Target, a gas vesicle synthesis protein from Paracoccaceae: MEQPKPGSFSTEGGAAAMSMVEIIALARRALTAMNGSPIDAVAQCEGEDDGSWRVVIDVVESPARMGNNDLLCAYEIRVSPQGKVAGFQRLGRYHREDGSVG

Starting nanobody: QVQLQESGGGLVQAGGSLRLSCAASGIISNAIFAAWYRQTPGKQRERIAIILSEDLTQYVDSVKGRFTISRDDAKNTMYLQMNSLIPEDTAVYYCNLEDAVGLTGKEFWGRGTQVTVSS

In silico complex, binder last:
């Protein structure tokens, strides 16, 4: 097994050595606190070399009247190496069938 | 076990100011956010302000521009500065904090402090 990066294995590298699963849970809670739209999917979660994280989450901004072509909105949540929400940015809107990452 | 205690409430004349404090006792490993709620008799508790970090705050329209939420992590304390108070601000004010422990986190509430704004 490859040695995990310090944030997923050890707490010695910072105040909050959170795993990817914990970071996603934190980002989902932060997004819900800031925006009440239902979450559609976690599109990205990437750890940075400095121990920070970038999480991209899509919410359903407007459900489609028929079918599945909902209007989605992507948000970026940045989490500091200390495990605090350090950034919150709307990235843009798109319809599901147009795909932001598809 | 974290316990939250509000202070700074009381009676104030309309147009006046109060600063509420919410002190946490116990160990908070990683607060995701802190918030202030208020409740008048017969109504649901309403979140009026939330802070995730120094630059990430939100307010309900009724208090925007008059109230300021802040936090001092070194003192383990959150504040609500309330300016230009009006009788409609009369309520019990509660602090709320969510700590990012594990996957579910933990949510904590204070016992409330009464704010009464006289006309």
């Amino acid at each position: 097994m490859e040695q995990p990066k310090p944030g997923s294995f050890s707490t010695e590298g910072g105040a909050a050595a959170m795993s990817m699963v914990e970071i996603i849970a934190l980002a989902r809670r932060a997004l819900t606190a800031m925006n009440g739209s239902p979450i559609d999917a976690v599109a990205q979660c990437e750890g940075e070399d400095d121990g920070s994280w970038r999480v991209v989450i899509d919410v359903v901004e407007s459900p489609a009247r028929m079918g599945n072509n909902d209007l989605l909105c992507a948000y970026e949540i940045r989490v500091s190496p200390q495990g605090k929400v350090a950034g919150f940015q709307r990235l843009g809107r798109y319809h599901r069938e147009d795909g932001s990452v598809g | 076990q974290v316990q939250l205690q509000e202070s700074g409430g009381g009676l104030v004349q309309a147009g006046g100011s109060l600063r509420l404090s919410c002190a946490a006792s116990g160990i908070i490993s990683n607060a995701i956010f802190a918030a202030w709620y208020r409740q008048t008799p017969g109504k649901q508790r309403e979140r009026i302000a939330i802070i995730l970090s120094e630059d990430l705050t939100q307010y309900v329209d009724s208090v925007k521009g008059r109230f300021t939420i802040s936090r001092d992590d070194a003192k383990n304390t959150m504040y609500l500065q309330m300016n230009s108070l009006i009788p409609e601000d009369t309520a019990v004010y509660y602090c709320n904090l969510e700590d990012a422990v594990g996957l579910t986190g933990k949510e904590f509430w204070g016992r409330g402090t009464q704010v009464t704004v006289s006309s």

The target site combines a helical face (Val21, Glu22, Ala25, Leu26, Arg29, Ala30, Ala33, Met34), a strand (Ala86, Gly87, Phe88) and loop residues Glu12, Lys84 and Val85. The nanobody starts with CDR1 and CDR3 against the helix and CDR2 spanning helix and strand. Numbering is sequential along each chain, with no antibody scheme applied. All structures and binding effects here are inferred by computation, and none has been observed experimentally.

Trial 1: position 30

Changing the binder's asparagine 30 to methionine, in CDR1, leaves the score about level. Asn30 hydrogen bonds to the backbone of target Gly83, whereas methionine rests against target Met18 and Leu26. The pose moves, bringing new contacts elsewhere but breaking the hydrogen bond from binder Gln58 to target Met34. Gains and losses seem to cancel, and the starting design remains the best so far.

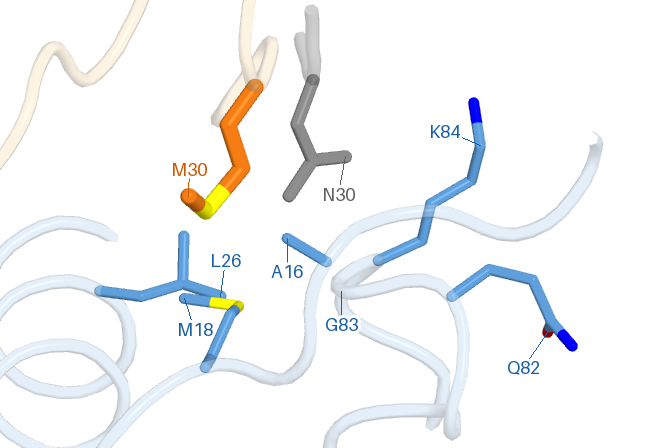
Asparagine 30 to methionine near target Met18, Leu26 and Gly83, with the old side chain gray, the new one orange and target residues blue. In every panel, a dashed line is a polar contact in that particular model; only those that persist from model to model count as bonds in the text.

Trial 2: position 50

With isoleucine 50 changed to tyrosine in CDR2, the design is inferior by the score. Ile50 lies against target Ala33, and the tyrosine variant yields no reliable binding arrangement. A large ring with a polar tip may not fit over this small nonpolar residue. Isoleucine stays.

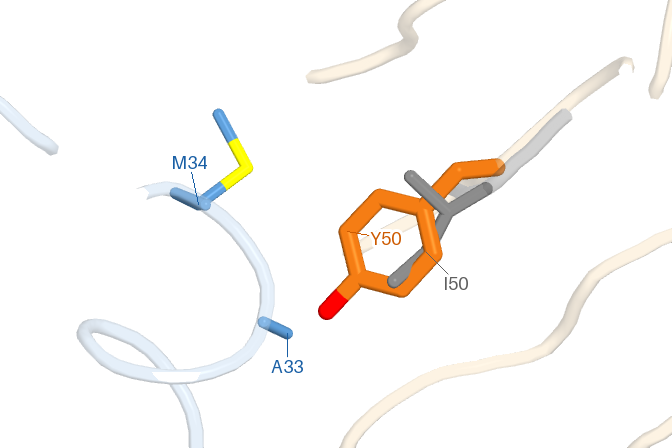
Isoleucine 50 to tyrosine, with target Ala33 and Met34.

Trial 3: position 98

Glutamate 98 to leucine, in CDR3, has no clear predicted effect. Glu98 both leans on target Arg29 and forms a salt bridge with it. Leucine keeps only the packing, while binder Asn30 picks up contact with target Lys84. The charge pair therefore looks dispensable, perhaps because surface salt bridges compete with water. The change is not kept.

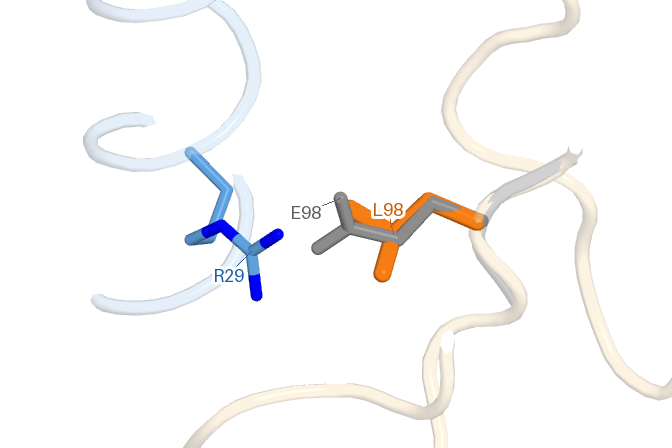
Glutamate 98 to leucine beside target Arg29, with the old binder laid onto the new pose.

Trial 4: position 100

Computed binding holds steady when alanine 100 becomes serine in CDR3. Alanine only grazes target Leu26, and serine brushes Leu26 and Arg29. The added hydroxyl finds no steady hydrogen bond partner on the target, which may be why it adds nothing. Alanine remains.

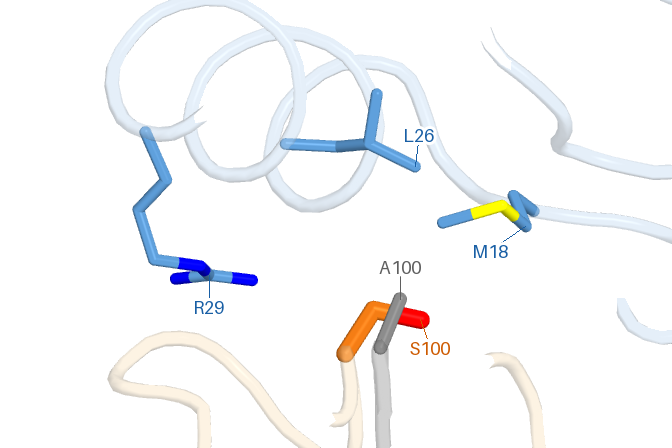
Alanine 100 to serine, with target Met18, Leu26 and Arg29.

Trial 5: position 104

Threonine 104 to serine, also in CDR3, scores about the same as the best design so far. Either residue hydrogen bonds to target Arg29 through its backbone, even though the pose moves. A main-chain bond need not depend on threonine's extra methyl group. Threonine is retained.

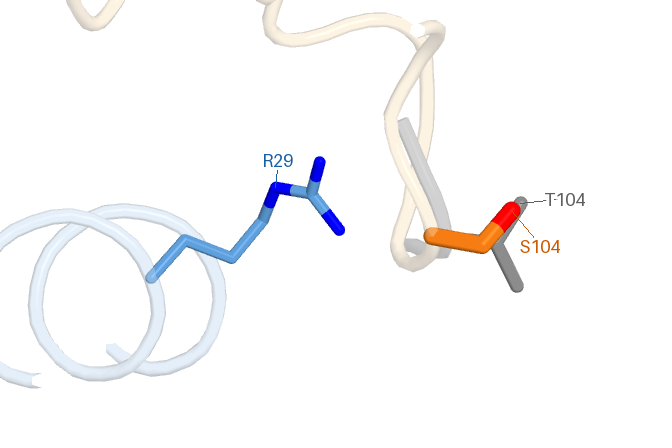
Threonine 104 to serine beside target Arg29.

Trial 6: position 103

Leucine 103 to isoleucine in CDR3 is expected to leave affinity much as it is. Leucine covers target Val21 and Glu22, while isoleucine covers Val21 and Ala25. This end of the helix appears to accept either shape of aliphatic side chain, and leucine stays.

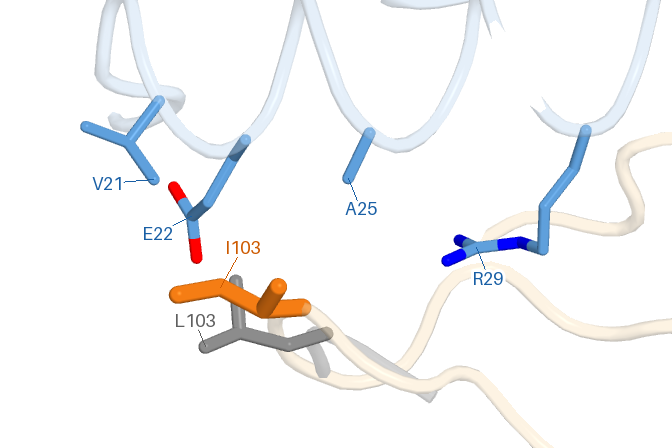
Leucine 103 to isoleucine, with target Val21, Glu22, Ala25 and Arg29.

Trial 7: position 50

For isoleucine 50 to arginine, the predicted effect is strongly negative. In place of isoleucine's contact with target Ala33, there is no dependable model of the complex. Arginine would bring length and charge to a nonpolar spot. Together with the tyrosine result, this suggests that the position suits a compact hydrophobe, and Ile50 is kept.

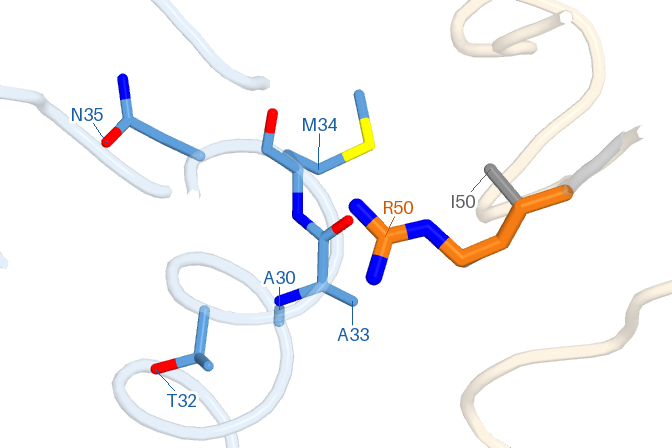
Isoleucine 50 to arginine, laid onto the earlier design's pose near target Ala30, Ala33 and Met34.

Trial 8: position 56

Changing leucine 56 to isoleucine in CDR2 is expected to enhance affinity. Leucine lies along target Val85, Gly87 and Phe88, and isoleucine keeps Gly87 and Phe88. No added contact explains the gain. Isoleucine branches closer to the backbone and favors extended conformations, so it may sit more naturally against the strand, where Gly87 leaves a shallow surface. This becomes the best design so far.

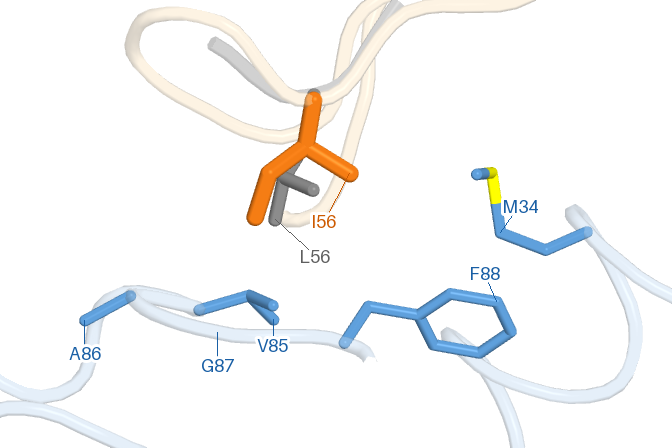
Leucine 56 to isoleucine, with target Met34 and Val85 through Phe88.

Trial 9: position 103

Leucine 103 to isoleucine, now with Ile56 present, makes no real difference to the score. Isoleucine again exchanges target Glu22 for Ala25 while holding Val21, and here its backbone also hydrogen bonds to target Arg29. That extra bond brings no evident benefit, so Leu103 remains.

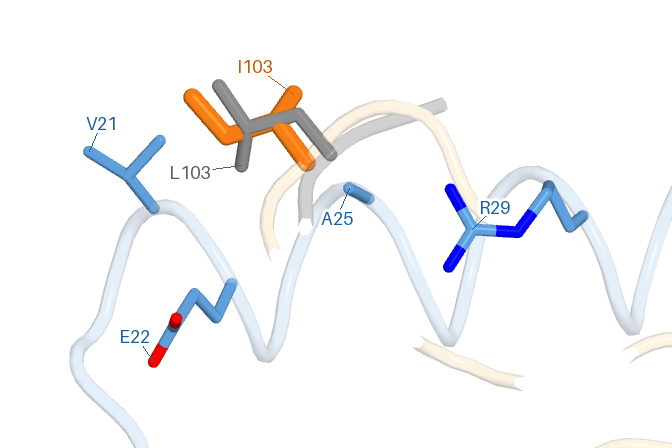
Leucine 103 to isoleucine, shown with target Val21, Glu22, Ala25 and Arg29.

Trial 10: position 32

Computed binding goes up with isoleucine 32 to leucine in CDR1. In the best design so far, Ile32 touches target Arg29 and Ala30. Leucine holds both and also reaches target Leu26, while binder Ile56 now meets target Val85. Branching farther from the backbone plausibly lets leucine cover more of the helix. Leu32 is carried forward alongside Ile56.

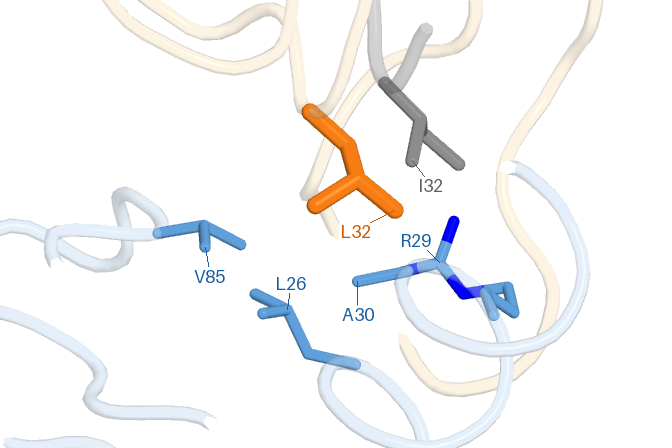
Isoleucine 32 to leucine, with target Leu26, Arg29, Ala30 and Val85.

Trial 11: positions 30 and 32

Asparagine 30 to threonine together with leucine 32 to phenylalanine scores below the best design so far. Binder position 30 has no lasting target contact with either residue. Phe32 gives up leucine's hold on target Leu26, Arg29 and Ala30, and binder Phe33 moves onto that patch, leaving target Ala33. Binder Leu103 also loses target Glu22. A poorly fitting ring is a plausible cause, but the changes are not separated. Neither is kept.

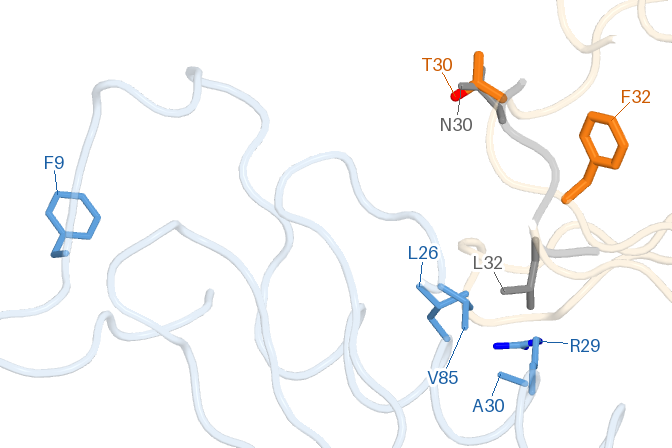
Leucine 32 to phenylalanine and asparagine 30 to threonine, with target Leu26, Arg29 and Ala30.

Trial 12: position 32

Leucine 32 to glycine is expected to reduce affinity. With no side chain, the position loses its grip on target Leu26, Arg29 and Ala30. The pose moves, binder Phe33 again fills in, and the backbone of binder Asp99 loses its hydrogen bond to target Arg29. The neighboring ring seems an incomplete substitute for a medium aliphatic side chain. Leu32 stays.

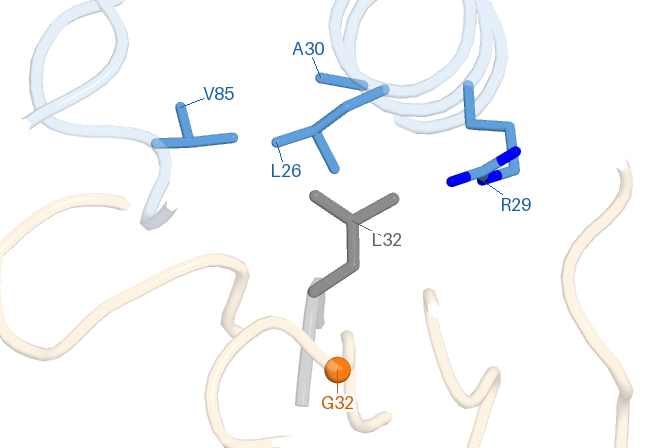
Leucine 32 to glycine, with target Leu26, Arg29, Ala30 and Val85.

Trial 13: positions 53 and 105

Serine 53 to leucine in CDR2, combined with glycine 105 to aspartate in CDR3, is far inferior by the score. Ser53 hydrogen bonds to the backbone of target Val85, and Gly105 just skims target Arg29. The variant has no trustworthy pose. Leucine cannot make serine's side-chain bond, and aspartate adds charge and restricts the loop, so either could contribute. Both are dropped.

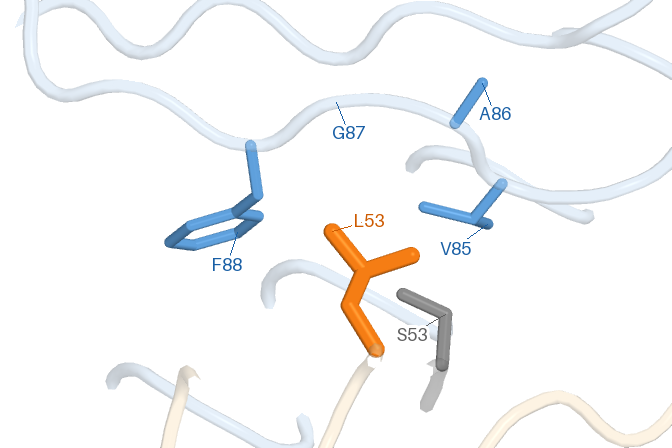
Serine 53 to leucine, with target Val85, Ala86, Gly87 and Phe88.

Trial 14: positions 34 and 107

The predicted effect of alanine 34 to valine in CDR1, with glutamate 107 to glutamine in CDR3, is positive. Neither binder position touches the target consistently, before or after, so contacts do not explain the result. Valine might firm up the nanobody's own packing, or removing a charge might help CDR3, but neither change can be credited alone. Both join Leu32 and Ile56 in the best design so far.

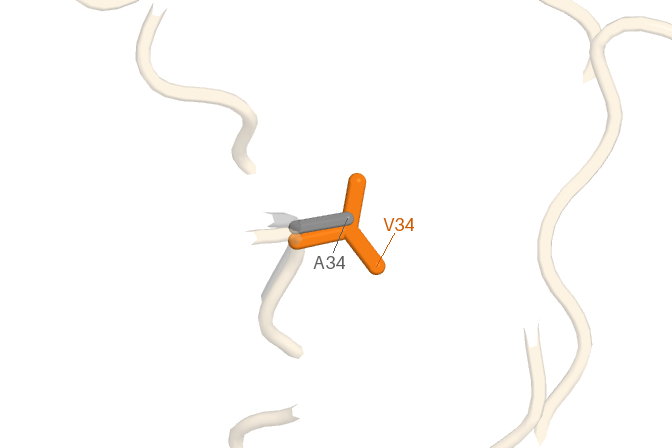
Alanine 34 to valine, with no target residue close enough to be drawn.

Trial 15: position 105

Computed binding goes down with glycine 105 to aspartate on its own. Where glycine hardly reaches target Arg29, aspartate presses against it and forms a salt bridge, so the visible contacts do not account for the decline. The cost may lie in stripping water from another acid in a loop already carrying Glu98 and Asp99. The drop is milder than in trial 13, hinting that leucine 53 also hurt there, although the backgrounds differ. Gly105 stays.

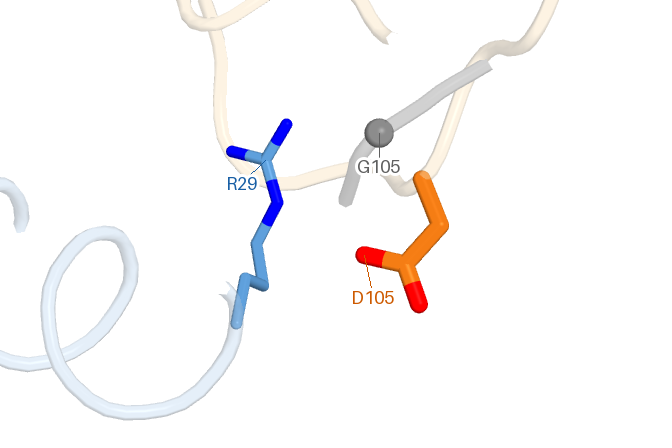
Glycine 105 to aspartate beside target Arg29.

Trial 16: positions 52 and 100

Leucine 52 to aspartate in CDR2, paired with alanine 100 to valine, scores far below the best design so far. Leu52 nestles among target Ala30, Met34 and Val85, and the backbone of Ala100 now hydrogen bonds to target Arg29. No credible pose emerges for the variant. Placing a charge in that hydrophobic cluster is the likelier problem, though valine may also disturb CDR3. Neither change is carried forward.

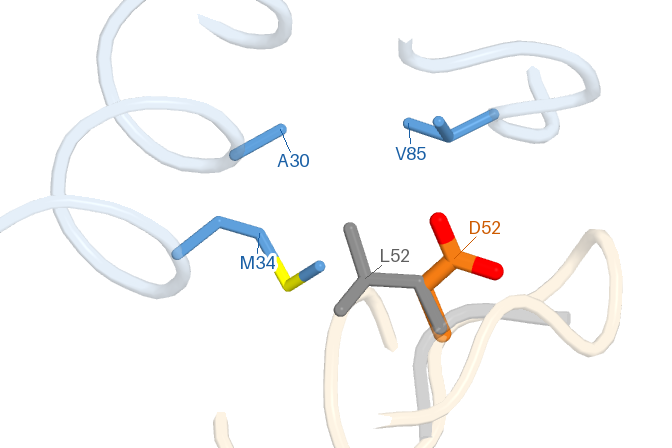
Leucine 52 to aspartate, laid onto the earlier design's pose among target Ala30, Met34 and Val85.

Trial 17: position 105

Glycine 105 to leucine leaves computed binding roughly unchanged. Leucine settles against target Arg29, as does binder Phe33, and binder Asn30 hydrogen bonds to target Gly83 and Lys84. In exchange, binder Leu32 loses target Ala30, and the backbones of binder Asp99 and Ala100 let go of Arg29. Since a large side chain is tolerated, aspartate's penalty probably reflects its chemistry more than its size. Glycine remains.

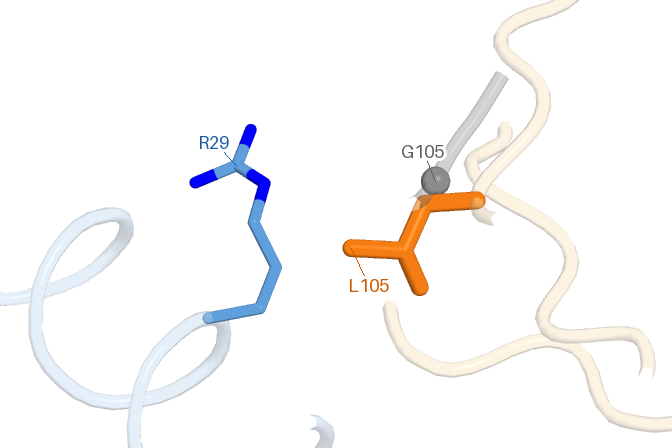
Glycine 105 to leucine beside target Arg29.

Trial 18: positions 100 and 103

Alanine 100 to leucine with leucine 103 to phenylalanine has a negative predicted effect. Leu100 meets target Leu26, and Phe103 spreads over target Met18, Glu22, Ala25 and Leu26 while leaving Val21. However, binder positions 99 and 100 both lose their backbone hydrogen bonds to target Arg29. Those losses also occur in trial 17 without a net penalty, so they may be only part of the explanation. Neither change is tested alone, and neither is kept.

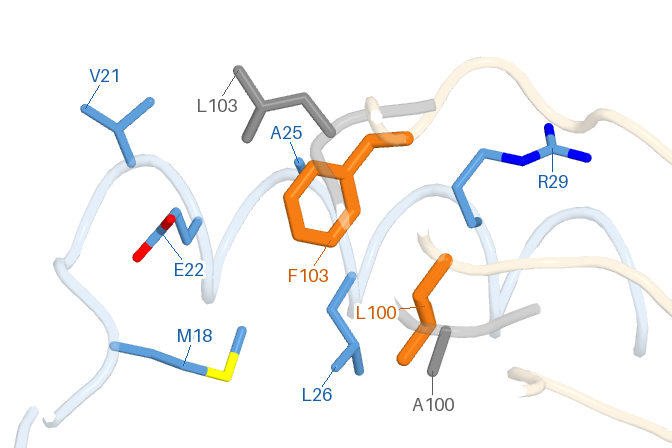
Leucine 103 to phenylalanine and alanine 100 to leucine, with target Met18, Val21, Glu22, Ala25, Leu26 and Arg29.

The overall best is the design from trial 14: QVQLQESGGGLVQAGGSLRLSCAASGIISNALFVAWYRQTPGKQRERIAIILSEDITQYVDSVKGRFTISRDDAKNTMYLQMNSLIPEDTAVYYCNLEDAVGLTGKQFWGRGTQVTVSS

It carries isoleucine 32 to leucine, alanine 34 to valine, leucine 56 to isoleucine and glutamate 107 to glutamine. It scores far above the starting nanobody, and its interface is predicted with confidence.

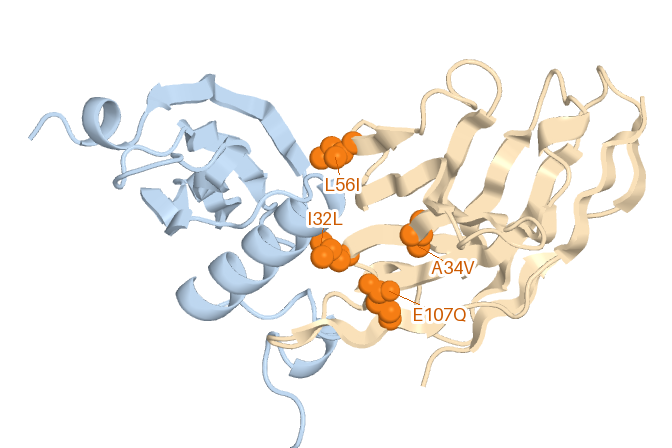
The final complex, with the target pale blue, the binder pale orange and side chains that differ from the start as orange spheres.

The predictions favor medium aliphatic side chains across the helix and strand. Binder Leu32 covers target Leu26, Arg29 and Ala30, Leu52 sits among target Ala30, Met34 and Val85, and Ile56 spans target Met34 and Val85 through Phe88. Binder Phe33 rests on target Ala33, and either leucine or isoleucine at binder position 103 suits target Val21.

Around this core, binder Arg47 and Gln58 hydrogen bond to the target backbone at Ala33 and Met34, and the backbone of binder Ser29 bonds to target Lys84. Target Arg29 is held by the backbones of binder Asp99 and Ala100 and by Glu98, whose charge appears optional. Val34 and Gln107 are favored as a pair, despite making no steady target contact.

The predictions argue against tyrosine or arginine at binder position 50, glycine at 32 and aspartate at 105. With less certainty, because they appear only in pairs, they also discourage phenylalanine at 32, aspartate at 52, leucine at 53 and enlarging 100 and 103 together. On this target, the modelled fit of a side chain is a better guide than added bulk or an extra salt bridge.